# Shaping a nanobody against a Microvirga DUF5655 protein

A glycine, the one residue without a side chain, sits in a strand of the binding site on the DUF5655 domain-containing protein from Microvirga. Nearby are a short loop and a helical surface carrying alanines, a phenylalanine and charged residues.

Target sequence: MSHLRAICATDAVCPEFNPDWIEQKIIRAYVQLAAGPDYLETTRTVTVARLGSFEINLTEDIEAAMAGLPRFWLKLRSRTNDAEIDSIGWHEFDEDELAAAVAFVWEVAHRLQTLH

Starting nanobody: QVQLQESGGGLVQAGGSLRLSCTTSGFTLSKYPMSWFRQAPGEEREFVGEIGPGTSVTRYADSVKGRFTISRDNAKNTFYLQMNSLKTEDTAVYYCARSKHPYAWPISEEFYDPWGQGTQVTVSS

Predicted complex (target, then binder):
């Protein structure tokens, strides 16, 4: 079982990077999105994790949902040029979707690490 | 066993149309988002478009919006890519792919498994 040192910039930043840690970050972000009404916004975003110069965000997109597209999105964004690089979406957020979300973060983290 | 097979590729003149098919087996087609990707020589695979599980809701890469349409026929276990107003830059091997996870809508190739073997589309000027 290996940790992704290259992603975290330092060992102190990611000594606990693993699937359980990822899951807890995602759950916390989802709970933050669910915690209060937002009558004036069609899009709300909570940061799940920062991975060096990249950021993974959980976004609730009401406008997409009204069009039949996924309501919830994990998005990988470059903090340097504010560009979306990758995303995965789903309509609901239950056990299967959480597993997919953890897999997304894990795979993205490994991909960013192998760029070295 | 989960299997995907593309067909319908060929040579077509710019401005023309072509319809690709992806025949599926070994899974419940209506549970999985399905996508088309393409790869030109010397390039990485590029997302083309995706159709949602059990619906006709679609999304497309900007480069093909308005020209390409994805559809599915669950009774035939097949989904399609209708390509209109073809351009020479559409020349590529086209692949169909299934999302690794039911109900999850990825755009990156690493979250798709399995893949078809590909079908060549060549657009001449």

All structures and binding effects here are computed predictions, not experimental findings. Numbering runs sequentially along each chain, without an antibody scheme. Each mutant is built on the best design so far, the incumbent, and compared with it. Swaps at binder positions 57 to 59 lie in the CDR2 loop, and the rest in CDR3.

## Mutant 1: W105F + E110R

The binder's Trp105 rests against target Leu69, Pro70 and Gly89, sharing a backbone hydrogen bond with the glycine. Its Glu110 forms a salt bridge with target Arg111 but lies near the like charges of Asp86 and Glu107.

W105F + E110R is predicted to be unfavorable for binding. No reliable pose emerges, so the cause is uncertain: the smaller ring may cover less surface, or the new arginine may repel Arg111.

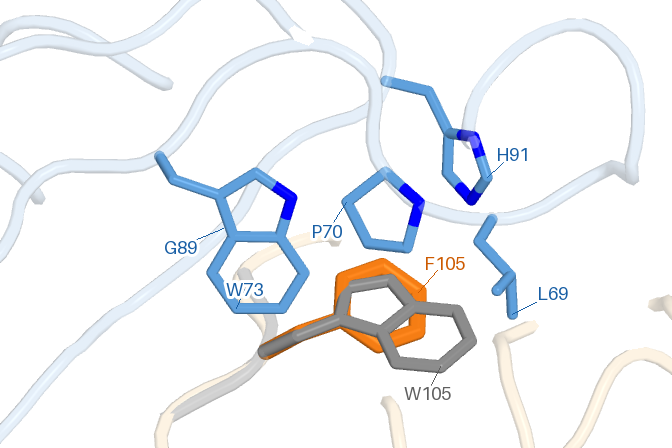
W105F beside target Leu69, Pro70 and Gly89, with the old side chain gray, the new one orange and target residues blue. Dashes in these pictures mark polar contacts in a single prediction; the text counts only contacts that most of the models share.

## Mutant 2: V57T + W105M

Binder Val57 touches the target loop at Gly68 and Leu69, which adjoins the patch under Trp105. As I read the prediction, V57T + W105M is a loss for binding.

The mutant cannot be placed with confidence. Threonine adds polarity and methionine replaces a rigid ring with a flexible chain, and either could loosen the fit.

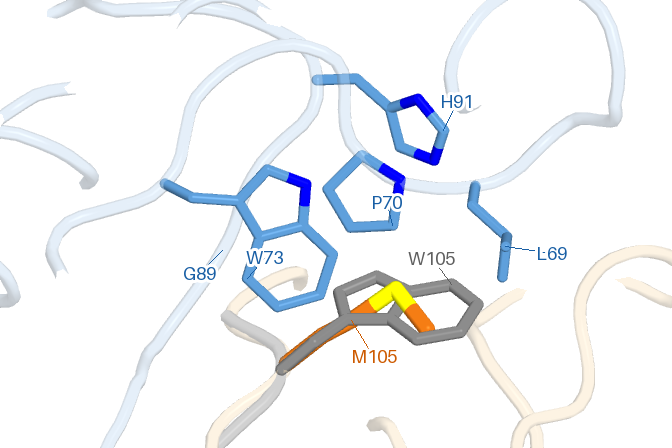
W105M, laid onto the incumbent's pose, with target Leu69, Pro70 and Gly89.

## Mutant 3: R59F + W105Y

Binder Arg59 has no steady partner, while Trp105 spans the target's loop and strand. In the modelling, R59F + W105Y appears to compromise binding.

The pose is again uncertain. Like mutant 1, this suggests that a single aromatic ring cannot replace tryptophan, although both mutants carry a second swap.

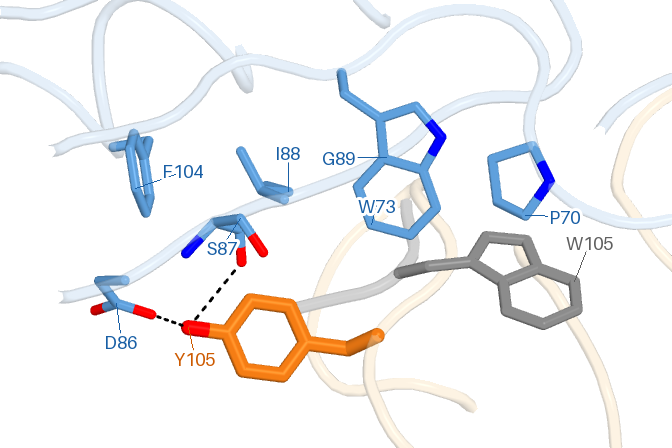
W105Y with target Pro70, Trp73, Ile88 and Gly89.

## Mutant 4: T58V + I107D

Binder Thr58 only grazes target Leu69, and Ile107 makes a backbone hydrogen bond with target Ser87. T58V + I107D registers as a large predicted regression from the incumbent.

There is no dependable structure to inspect. One plausible cause is that aspartate brings negative charge near target Asp86, unsettling the neighboring backbone pairing.

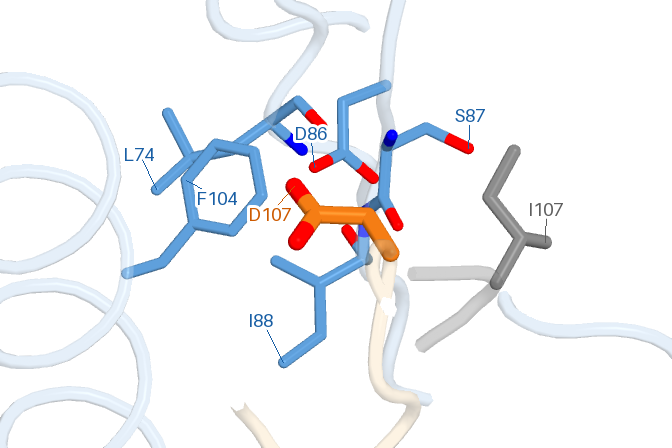
I107D, laid onto the incumbent's pose, with target Asp86, Ser87 and Ile88.

## Mutant 5: R59D + W105R

These swaps reverse the charge of the binder's unengaged Arg59 and remove its ring from target Leu69, Pro70 and Gly89. Introducing R59D + W105R sharply decreases predicted affinity.

The new contacts are unresolved, but a charged arginine would probably suit this largely nonpolar patch poorly.

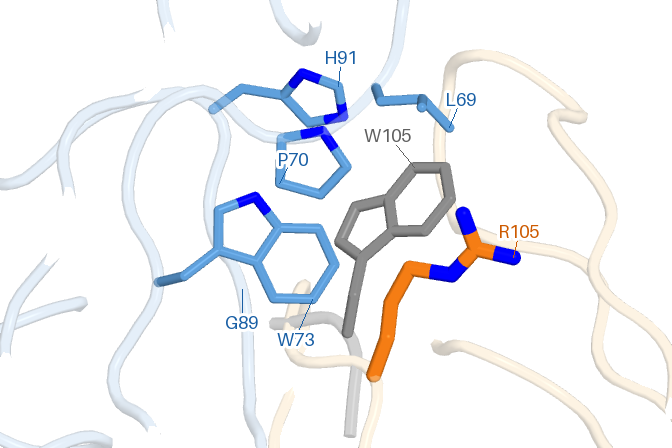
W105R with target Leu69, Pro70 and Gly89.

## Mutant 6: H101N

The binder's His101 lies against Ala100 on the target helix. H101N is computed to be unfavorable for binding.

Although no clear pose results, a lone swap ties the loss to this position. Asparagine, smaller and strongly polar, may cover the alanine's methyl group less well than a ring does.

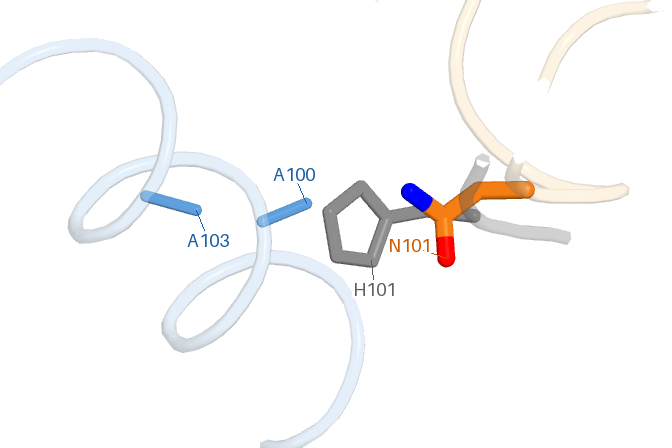
H101N with target Ala100 and Ala103.

## Mutant 7: H101P

The same histidine over target Ala100 now becomes proline. The way I see it, H101P is a loss for modelled binding.

The binder's placement is doubtful. Proline removes the aromatic face and also constrains the backbone, so it may distort CDR3.

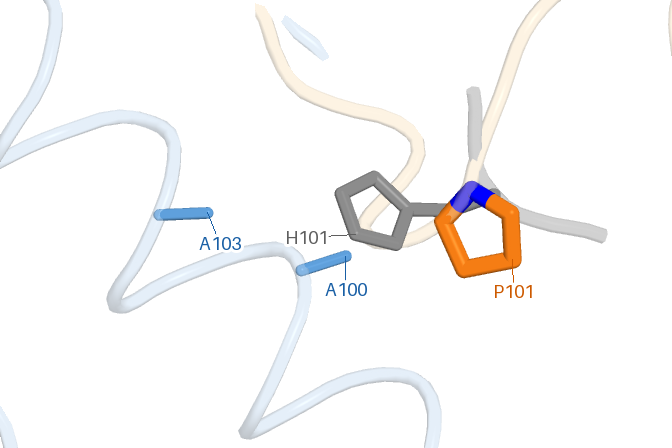
H101P, laid onto the incumbent's pose, with target Ala100 and Ala103.

## Mutant 8: V57A + A104V

Binder Val57 contacts target Gly68 and Leu69, and Ala104 meets target Ile88. By the calculation, V57A + A104V appears to boost binding, and both swaps carry forward.

Ala57 keeps its loop contacts, while Val104 reaches beyond Ile88 to target Glu97 and Ala100. Elsewhere, binder Phe111 picks up target Ala103, and binder Lys100 loses its salt bridge to Glu107. Valine plausibly fills space between strand and helix, though neither swap is tested alone.

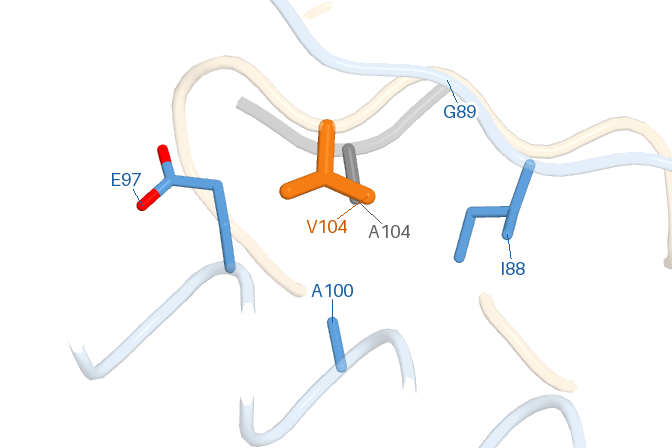
A104V with target Ile88, Glu97 and Ala100.

## Mutant 9: V104R + W105T

Together, binder Val104 and Trp105 touch the target's helix, strand and loop. V104R + W105T marks a steep predicted decline from the new incumbent.

No trustworthy pose is found. Arginine may crowd the space that valine fills, and threonine offers far less surface than tryptophan.

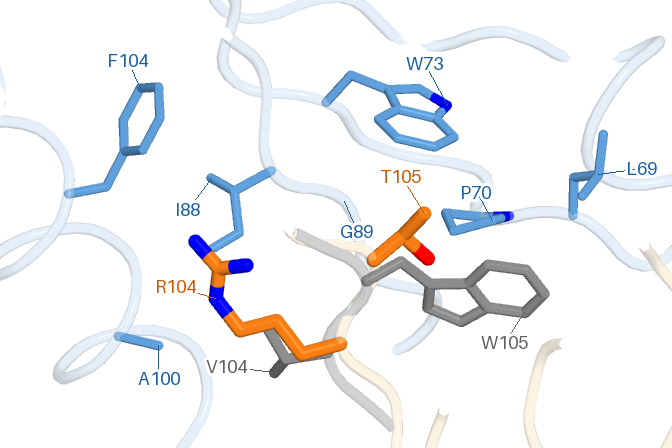
V104R + W105T, laid onto the incumbent's pose, with target Leu69, Pro70, Ile88 and Ala100.

## Mutant 10: H101N

Binder His101 still touches target Ala100, now alongside Val104. Introducing H101N into this background greatly decreases expected affinity.

The geometry remains unsettled, but losses in both backgrounds support the idea that the ring matters.

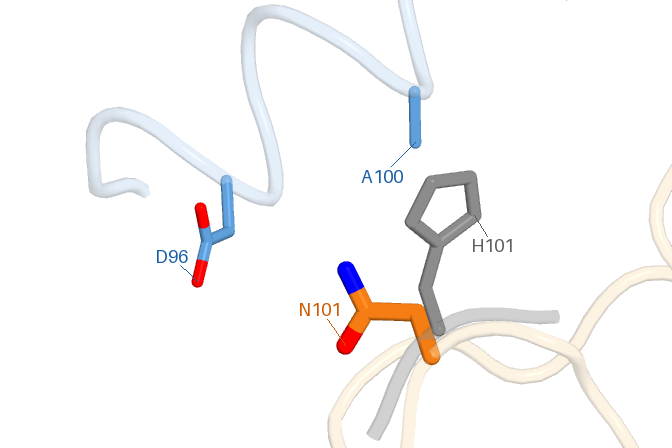
H101N with target Asp96 and Ala100.

## Mutant 11: Y103K + E110S

Binder Tyr103 brushes target Gly89, Trp90, His91 and Glu97, while Glu110 pairs with target Arg111. Y103K + E110S is unfavorable for predicted binding.

Lys103 lies against Glu97 without forming a salt bridge, and Ser110 hydrogen-bonds to target Glu107. The Arg111 bridge disappears, and binder His101 and Pro106 lose touch with target Ala100 and Ile88, respectively. The new contacts probably fail to repay those losses.

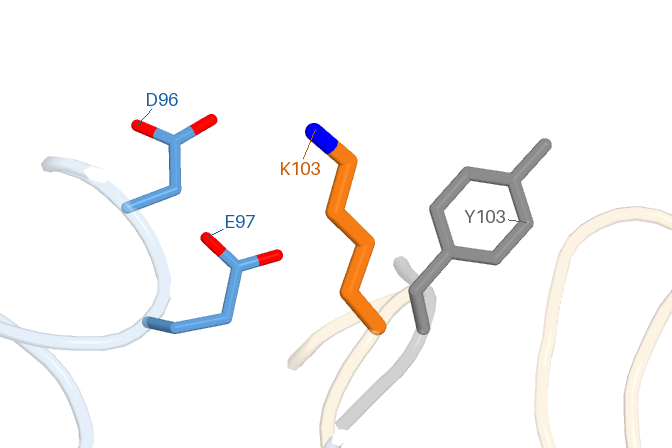
Y103K with target Asp96 and Glu97.

## Mutant 12: H101W

Binder His101, whose only partner is target Ala100, becomes tryptophan. To my eye, H101W is a gain for predicted binding, and this mutant becomes the incumbent.

Trp101 covers both Ala100 and Ala103, although binder Pro106 leaves target Ile88 and Phe111 leaves Ala103. The alanines' short side chains likely make room for a broad ring to lie along the helix.

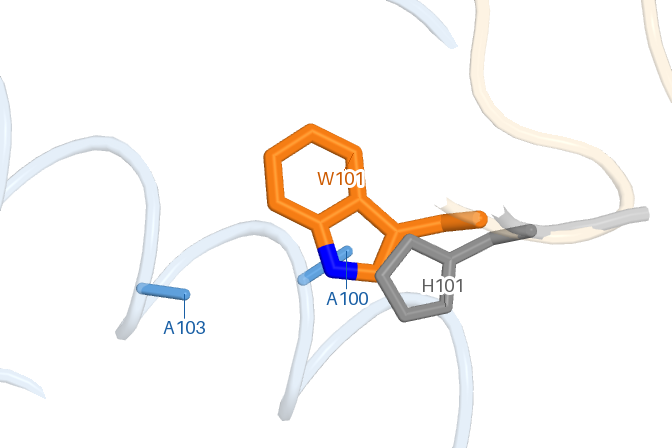
H101W with target Ala100 and Ala103.

## Mutant 13: Y103R + I107R

Binder Tyr103 makes only glancing contacts, including target Glu97, and Ile107 holds the backbone of target Ser87. In the modelling, Y103R + I107R appears to boost binding, so both swaps are kept.

Arg103 forms a salt bridge with Glu97, which lysine does not achieve in mutant 11. Arg107 preserves the backbone bond, and its charge may suit nearby Asp86 better than the aspartate of mutant 4. Either arginine, or both, could account for the gain.

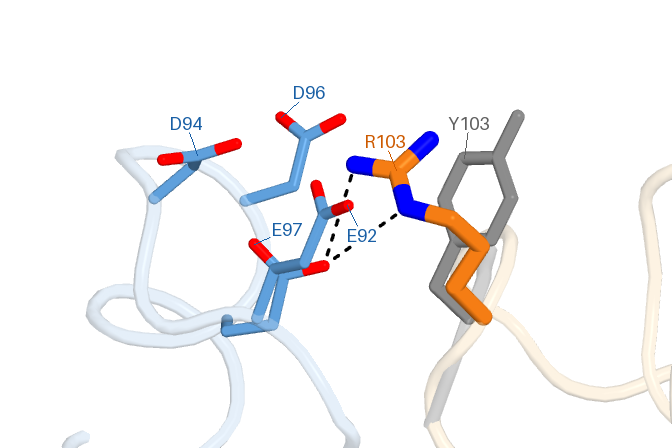
Y103R with target Glu92, Asp94, Asp96 and Glu97.

## Mutant 14: R59L + W101V

In this incumbent, binder Arg59 leans on target Trp73, and Trp101 covers the two helix alanines. R59L + W101V is a large computed step backward.

No firm pose is available. Valine's short reach fits the apparent preference for an aromatic ring at 101, but replacing Arg59 may also contribute.

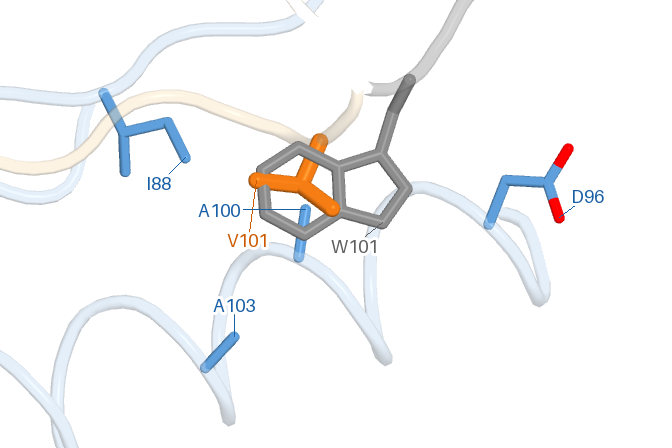
W101V, laid onto the incumbent's pose, with target Ala100 and Ala103.

## Mutant 15: F111I

The binder's Phe111 sits against target Phe104 and Glu107. Introducing F111I decreases modelled affinity, and the incumbent stands.

Ile111 keeps Phe104 but trades Glu107 for Ile88. Binder Lys100 regains its bridge to target Glu107, Trp101 reaches Phe104, and Arg107 meets Trp73. Meanwhile, binder Arg59 loses Trp73, and Val104 loses Glu97 and Ala100. These mixed changes do not clearly explain the result, though ring-to-ring packing may matter.

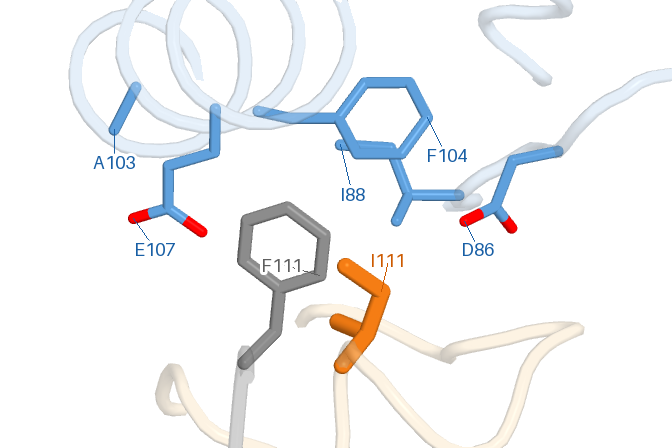
F111I with target Ile88, Phe104 and Glu107.

## What this target wants

The best design is mutant 13, which carries V57A + H101W + Y103R + A104V + I107R and is predicted to bind far better than the start.

Final sequence: QVQLQESGGGLVQAGGSLRLSCTTSGFTLSKYPMSWFRQAPGEEREFVGEIGPGTSATRYADSVKGRFTISRDNAKNTFYLQMNSLKTEDTAVYYCARSKWPRVWPRSEEFYDPWGQGTQVTVSS

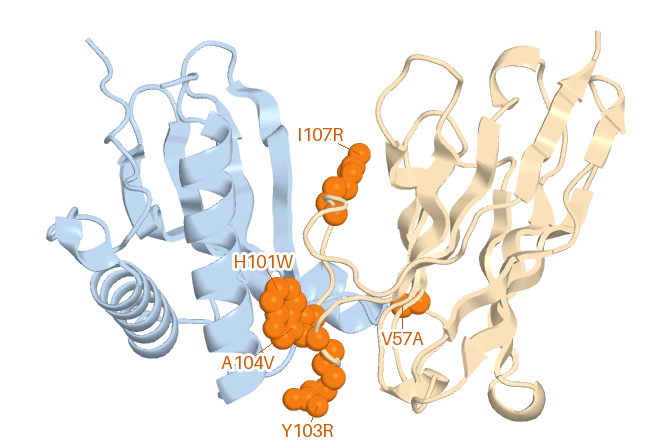
The final complex, with the target pale blue, the binder pale orange and side chains that differ from the start as orange spheres.

The predictions favor an interface carried by CDR3, with tryptophan at 101 over the target's alanines, valine at 104 between strand and helix, and phenylalanine at 111 against target Phe104. They also favor keeping binder Trp105 on the target loop, since every mutant that replaces it fares worse, though always with a second swap.

Around that core, the preferred design bonds through its backbone to target Ser87 and Gly89, and pairs binder Arg103 and Glu110 with target Glu97 and Arg111. It accommodates arginine at 107 and alanine at 57. The predictions argue against smaller, nonaromatic residues at binder positions 101 and 111 and, more tentatively, against an acid at 107, arginine at 104 or 105, and giving up Glu110.